Side-chain substitutions in a nanobody against a peroxiredoxin

The target is a peroxiredoxin from Actinomycetota, or possibly one domain of it: MSKAAISLTTGLEDAEKVTVAFLVAVGAAEAGRETLMFLTKEAVRLAVEGFPRAVACDGCPPLSDLMDRYAAAGGRYIACGVCVKAKAIDAATLLPNAEVAGTVQLWEWIGDEGATTFSF

The starting binder is a nanobody of 117 residues: EVQLVESGGGLVQPGRSLTLSCAASGFTLISIFYGWYRQAPGKQRELVAAIAGSNILYADSVKGRFTISRDNAKNSIYLQMNSLRPEDTALYYCAAYIKKEDGKFYWGQGTQVTVSS

Predicted complex (target, then binder):
Amino acid sequence: MSKAAISLTTGLEDAEKVTVAFLVAVGAAEAGRETLMFLTKEAVRLAVEGFPRAVACDGCPPLSDLMDRYAAAGGRYIACGVCVKAKAIDAATLLPNAEVAGTVQLWEWIGDEGATTFSF
Amino acid sequence: EVQLVESGGGLVQPGRSLTLSCAASGFTLISIFYGWYRQAPGKQRELVAAIAGSNILYADSVKGRFTISRDNAKNSIYLQMNSLRPEDTALYYCAAYIKKEDGKFYWGQGTQVTVSS
């Protein structure tokens, strides 16, 4: 089964986009795909414990439930190191399934076999 | 019984400063999220500033002008608002997410800030 890579650039400023991105990621991971979310710009804050709690929209499933399902299904995050540094994010506060890395690590994860990709 | 009580709002002229306070009771100020939100008439409530652990976030519209802080000894969080503009006029709410209380999000009742000549 092919890998899935989801690129997300939006964080707390657009709860609906974040929710849809996580629905796609959870769907991939629960289907048994190796799944990675590549977080850049404001989305890196979603990898910090606490900040996802501020993501809410009417009719949206709770983001915390989606994130729990994602982690339970083996889903991972790469938080872009440039963005983490630029936003002065304390890497020690990142979720257990998140790592600070860059595009080299992203392409190493994708590998020669490739991945199905989504961008938000 | 968890309570968040805001204070420090008022009427001020553009360019002036205010400090908002949020006194917390019914829990220790060791939660995973604290935030200041605001709601202007006819608009959606928006996040202004937040603390999650050691991380601080500001809305773009307030960066460089507002500062969020906390004082664990007083069980309080603060919003220092400098260089106030008419666009900052809103009802300001304190919020907290307390992990051990069944993961609940708590709101204060709000304090009005009006910036006008």

The site centres on target residues V48 to A54, with L12, R45, D90 and T93 nearby. The binder meets it through I32 and F33 in CDR1, A52, S54, N55 and L57 in CDR2, and Y97 in CDR3. Numbering is sequential along each chain and follows no antibody scheme.

Every structure and change in binding here is computed, not measured. Each mutant is made from the template, the best design so far, and compared with it. Residues belong to the binder unless marked as the target's.

Mutant 1 is F33H+F105Q. F33 rests against target G50, F51 and A54, while F105 grazes target R53. Could this pair boost the binder's affinity for the target?

Prediction: No, it likely reduces binding greatly. No reliable bound structure emerges. Losing nonpolar contact at position 33 is a plausible cause, but the two substitutions cannot be separated.

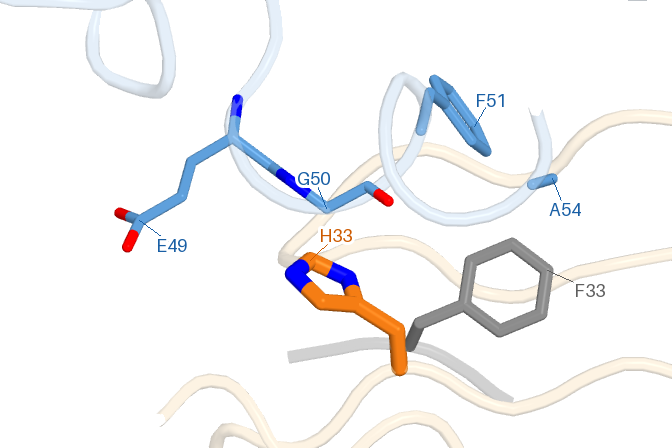
F33H laid onto the template's pose near target G50, F51 and A54, with the old side chain gray, the new one orange and target residues blue. These views use one predicted model apiece and draw its polar contacts as dashes; a bond that most other predictions lack is treated as absent in the text.

Mutant 2 is I32L+F33T. Both original residues lie against target G50, and F33 also covers target F51 and A54. Suppose these substitutions were present. Would the nanobody become a poorer binder?

Prediction: Yes, a poorer one. Its placement on the target is uncertain. Threonine may be too short and polar for this patch, and leucine's different branching could also contribute.

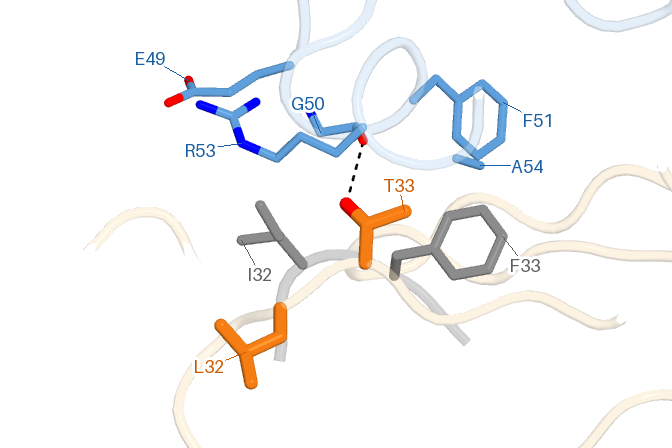
I32L+F33T beside target G50, F51, R53 and A54.

Mutant 3 is A52V+Y97G. A52 sits against target G50 and F51, and Y97 lies along target R53 and hydrogen-bonds to it. Is this mutant a stronger or weaker binder than the template?

Prediction: Much weaker. The complex cannot be modelled with confidence. Valine adds bulk at a close contact while glycine removes a side chain altogether, and either could be costly.

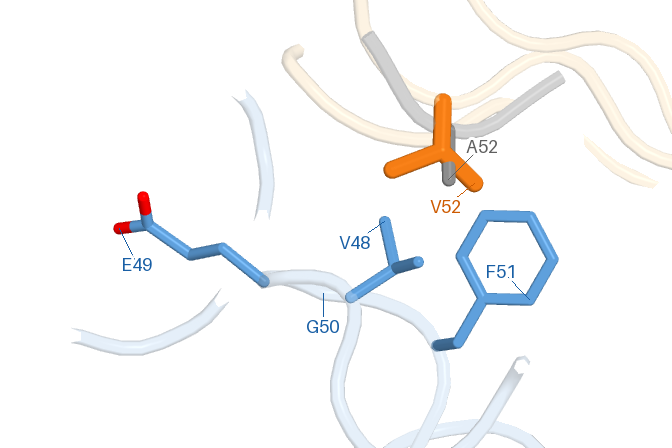
A52V beside target V48, G50 and F51.

Mutant 4 is K104E, which reverses the charge of a CDR3 residue with no lasting target contact. Is it worth making?

Prediction: Not for binding; essentially no change is expected. Glutamate also makes no persistent contact, which probably explains why the charge matters so little. The starting design remains the template.

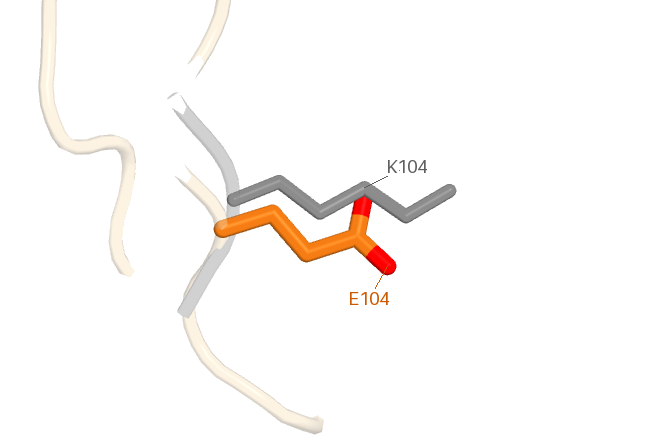
K104E, with no target residue near enough to be drawn.

Mutant 5 is A52M+N55T. A52 touches target G50 and F51. N55 touches target V48 and F51 and hydrogen-bonds to target T93 and the backbone of target D90. How does the pair look for binding?

Prediction: Poor; binding deteriorates sharply. There is no dependable pose to inspect. Methionine may crowd position 52, and threonine may lack the reach of asparagine's amide.

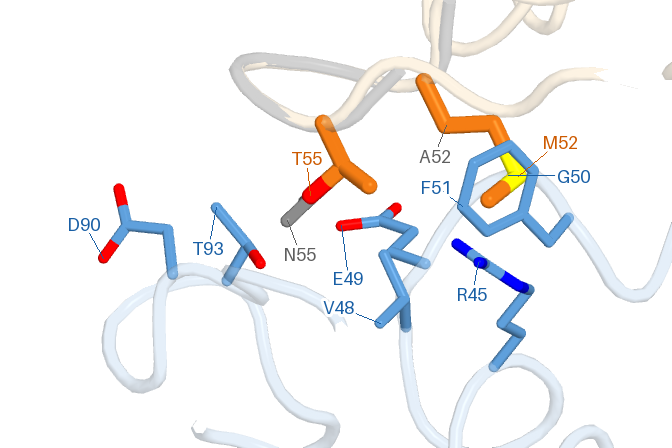
A52M+N55T laid onto the template's pose near target G50, F51, D90 and T93.

Mutant 6 is I32H, at a residue that leans on target G50. Could it boost affinity?

Prediction: No, it likely reduces binding severely. The binder no longer finds a convincing position. Glycine leaves the target's backbone exposed, and an aliphatic side chain probably fits against it better than a polar ring.

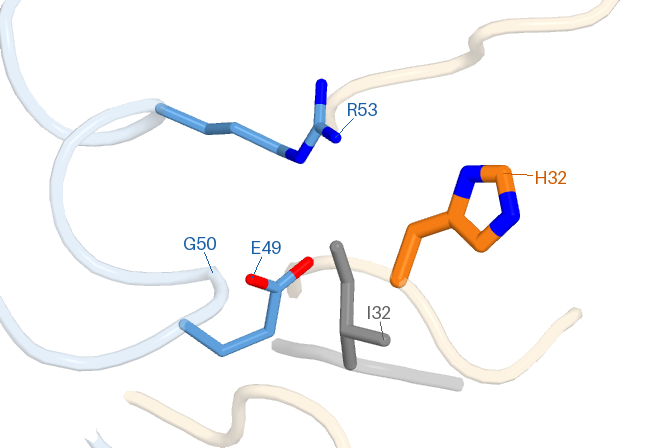
I32H beside target E49, G50 and R53.

Mutant 7 is A52V+K99R. A52 contacts target G50 and F51, whereas K99 in CDR3 only brushes target E49. Suppose both substitutions were present. Would this be a poorer binder?

Prediction: Yes, a far poorer one. Its contacts cannot be assigned reliably. Arginine preserves the positive charge near target E49, so suspicion falls mainly on valine, though this pair does not isolate it.

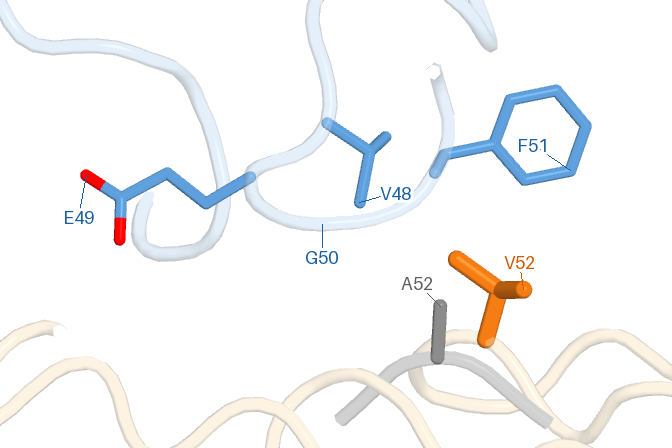
A52V near target E49, G50 and F51.

Mutant 8 is F105L. F105 sits in CDR3 and makes only glancing contact with target R53. Is the mutant stronger or weaker than the template?

Prediction: Much stronger. L105 grazes target A54, and I32 gains contact with target R53. A smaller nonpolar side chain may let CDR1 settle closer, although these modest shifts hardly explain so large a gain. F105L is carried forward into the template.

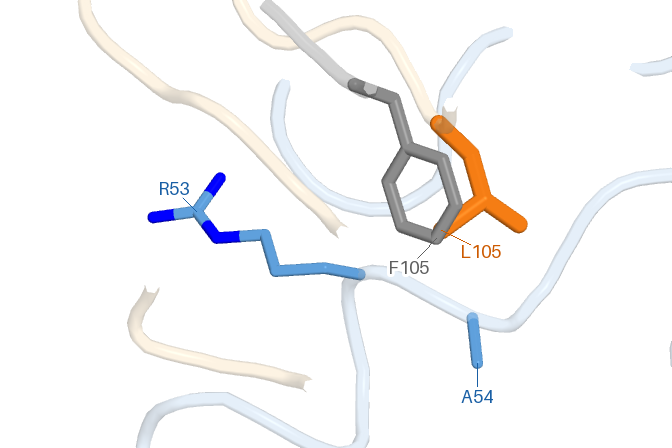
F105L beside target R53 and A54.

Mutant 9 is I56L+Y97R. I56 in CDR2 just reaches target R45, and Y97 lies against target R53. Is this pair worth making?

Prediction: Probably not; binding is expected to fall steeply. No trustworthy complex results. Arginine at position 97 would put a positive charge beside target R53, so repulsion is plausible, but the share due to I56L is unknown.

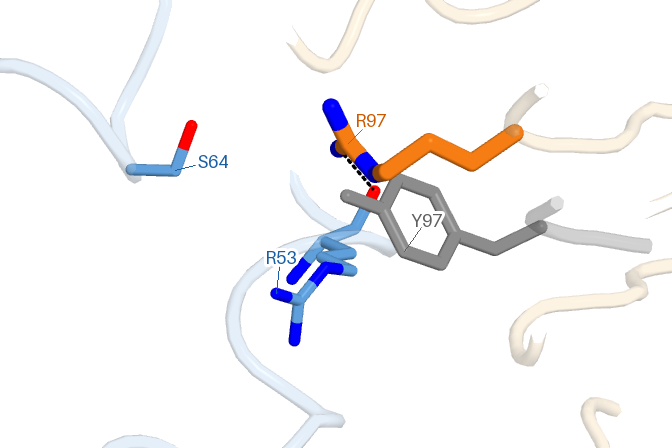
Y97R with target R53 and S64.

Mutant 10 is A50L+N55H. A50 in CDR2 skims target F51. N55 rests on the same ring while hydrogen-bonding to the target's T93 and D90 backbone. How does this look for binding?

Prediction: Poor; binding deteriorates greatly. The binding geometry is left unresolved. Both side chains grow, which could crowd target F51, and histidine may not reproduce the amide's hydrogen bonds.

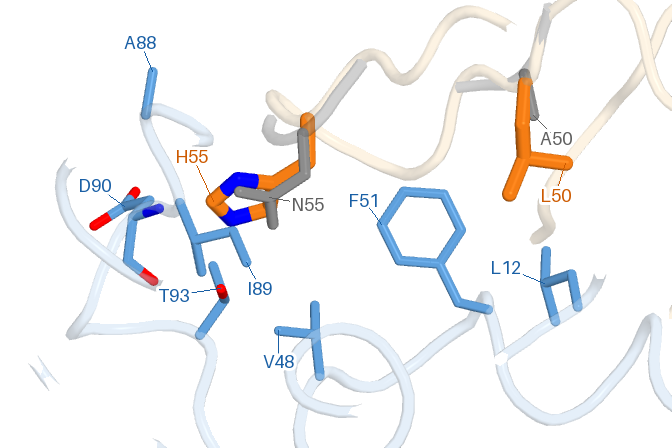
A50L+N55H laid onto the template's pose near target F51, D90 and T93.

Mutant 11 is A52V+K99R again, now alongside L105. A52 still meets target G50 and F51, and K99 has no stable contact. Could the pair boost affinity in this setting?

Prediction: No, it likely reduces binding greatly. Once more the binder cannot be placed reliably. Leucine at position 105 apparently does nothing to make room for the pair.

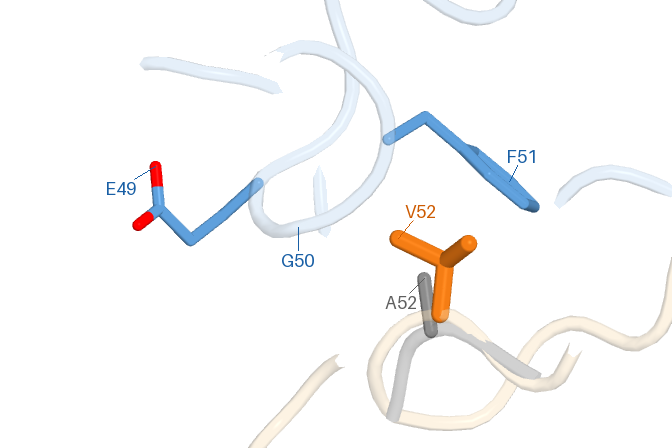
A52V laid onto the template's pose near target E49, G50 and F51.

Mutant 12 is A52V alone, at the same contact with target G50 and F51. Suppose only this substitution were made. Would the nanobody become a poorer binder?

Prediction: Yes, a much poorer one. It has no well-defined pose, so valine is enough to do the damage without a second substitution. Together with the methionine mutant, this suggests room for little more than alanine's methyl group.

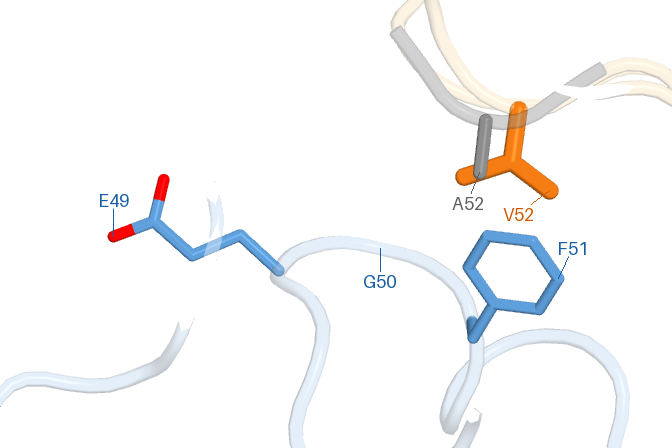
A52V beside target E49, G50 and F51.

Mutant 13 is F33Q+Y97E. F33 covers target G50, F51 and A54, and Y97 rests on target R53. Is this mutant stronger or weaker than the template?

Prediction: Far weaker. No credible bound arrangement appears. Glutamate could in principle pair with target R53, but any attraction seems outweighed by exchanging two broad rings for flexible polar groups.

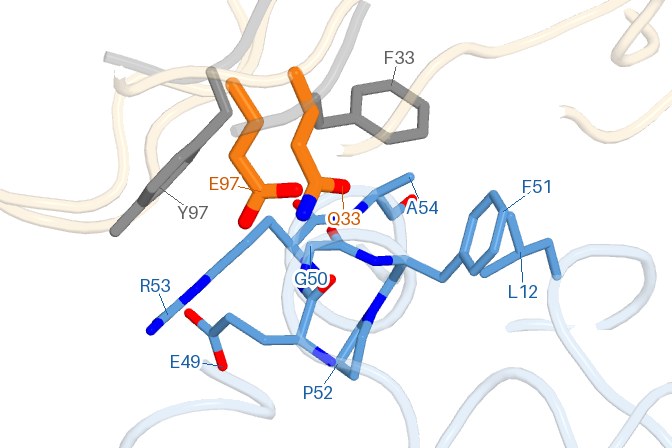
F33Q+Y97E laid onto the template's pose near target G50, F51, R53 and A54.

Mutant 14 is I32L+L105R. I32 touches target G50 and R53, and L105 lightly contacts target A54. Are these substitutions worth making?

Prediction: Probably not; a large fall in binding is expected. The mutant's position on the target is unclear. Arginine may be repelled by target R53, and leucine may fit position 32 less well, but neither is tested alone.

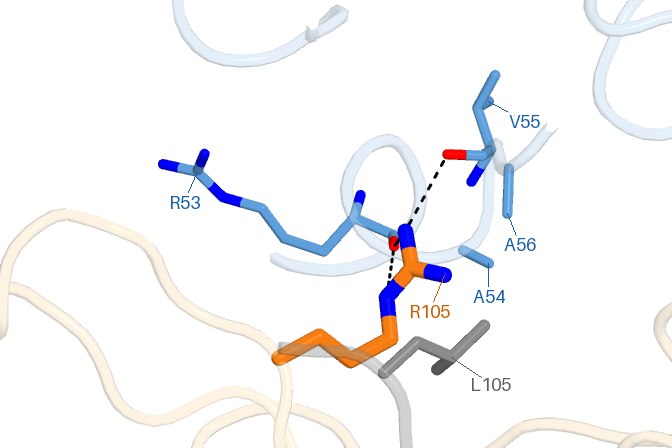
L105R beside target R53, A54, V55 and A56.

Mutant 15 is S54F, replacing a serine that hydrogen-bonds to target D90. How does it look for binding?

Prediction: Poor; binding deteriorates badly. F54 finds no steady partner, and N55 loses its bond to the backbone of target D90, although framework Y37 gains one to the backbone of target A54. The bulky ring probably disturbs this CDR2 turn, costing more than serine's own bond.

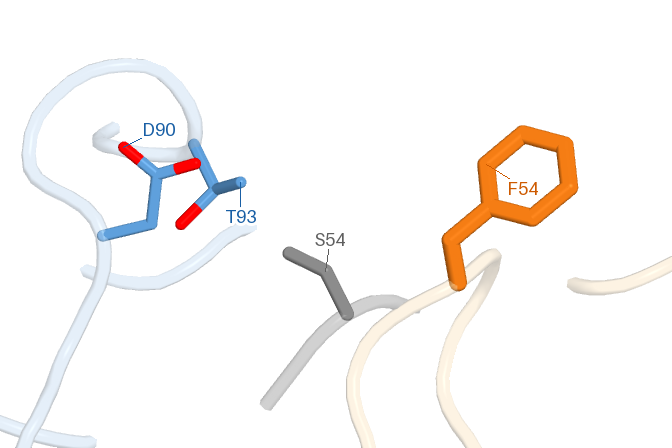
S54F with target D90 and T93.

Mutant 16 is L57I+Y97A. L57 lies against target R45 and F51, and Y97 against target R53. Could the pair boost affinity?

Prediction: No, it likely reduces binding by a wide margin. Both new residues keep those partners, so the contacts alone do not explain the loss. Alanine presumably covers much less of target R53 than tyrosine does, though isoleucine's shape could also matter.

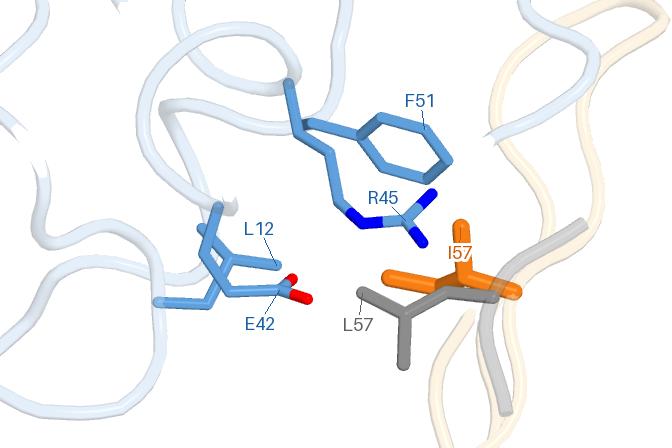
L57I near target L12, R45 and F51.

Mutant 17 is I32N+Y97H. Both original residues contact target R53, and I32 also meets target G50. Suppose this pair were present. Would the binder be poorer?

Prediction: Yes, far poorer. N32 makes no sustained contact, while H97 both touches and hydrogen-bonds to target R53. The lost nonpolar contact at position 32 is the likelier cause, in line with I32H, but Y97H may contribute.

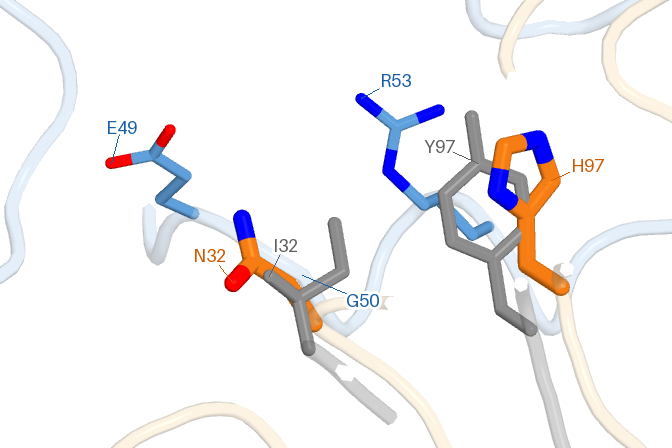
I32N+Y97H beside target E49, G50 and R53.

Mutant 18 is F33L+L57Y. F33 sits on target G50, F51 and A54, and L57 on target R45 and F51. Is the mutant stronger or weaker than the template?

Prediction: Stronger. L33 contacts target F51, R53 and A54, while Y57 keeps leucine's partners and reaches target L12. Elsewhere, A50 closes against target F51, N55 meets target V48, and Y37 hydrogen-bonds to the backbone of target A54. I32 loses target R53, and S54 loses its bond to target D90, so neither contact appears essential. A smaller nonpolar residue at 33 and a larger ring at 57 may seat the binder better around target F51, but the credit belongs to the pair. Both join the template.

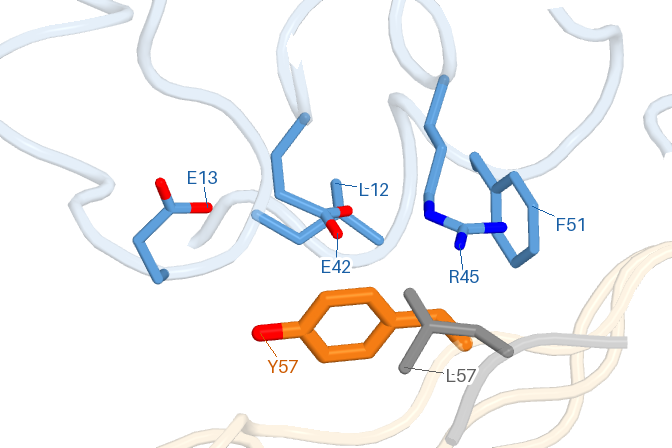
L57Y near target L12, R45 and F51.

Mutant 19 is N55D. N55 touches target V48 and F51 and hydrogen-bonds to the target's T93 and D90 backbone. Is the substitution worth making?

Prediction: Probably not; binding is expected to fall. D55 keeps target F51 and the bond to target T93, but loses target V48 and the backbone bond. Aspartate has nearly asparagine's shape, so its charge or its lack of a hydrogen-bond donor is the likely cause.

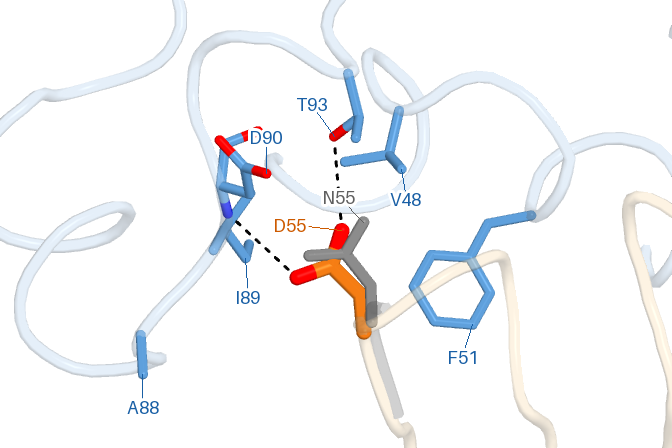
N55D among target V48, F51, D90 and T93.

The best design overall carries F33L+L57Y+F105L and is predicted to bind far better than the start, with a confidently modelled interface: EVQLVESGGGLVQPGRSLTLSCAASGFTLISILYGWYRQAPGKQRELVAAIAGSNIYYADSVKGRFTISRDNAKNSIYLQMNSLRPEDTALYYCAAYIKKEDGKLYWGQGTQVTVSS

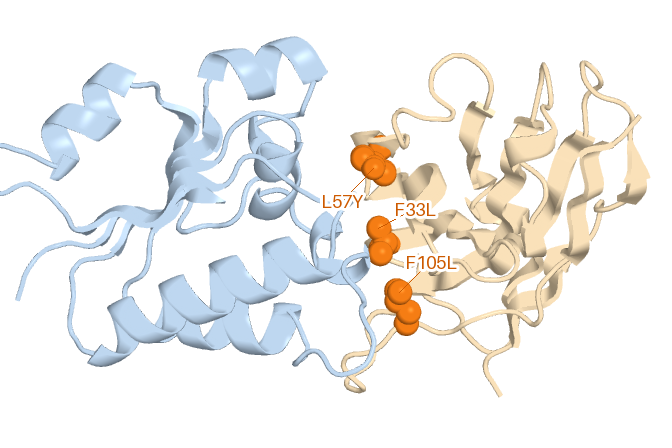
The whole final complex, with the target pale blue, the binder pale orange and the side chains of F33L+L57Y+F105L as orange spheres.

For this target, the predictions favor a close, largely nonpolar fit around its G50, F51 and A54. That means isoleucine at binder position 32, a hydrophobic residue at 33 and alanine at 52, probably with a small residue at 50 too. Leucine at 33 does well together with tyrosine at 57, which spans target L12, R45 and F51. At the edge of the interface, leucine is favored over phenylalanine at 105.

Polar contacts surround this core. The predictions favor asparagine at 55, bridging the target's T93 and D90 backbone, and tyrosine at 97 against target R53, though Y97 is only ever replaced alongside another residue. The final model also has the I56 backbone hydrogen-bonded to target R45 and, from the framework, Y37 bonded to the backbone of target A54 and L47 against target L12. K63 forms a salt bridge with target E42, with the like-charged binder D60 close by.

The clearest things to avoid, each predicted to weaken binding on its own, are added bulk at 52, a large ring at 54, histidine at 32 and aspartate at 55. Paired substitutions also argue, less firmly, against polar residues at 33 and against arginine at 97 or 105, near the target's own R53.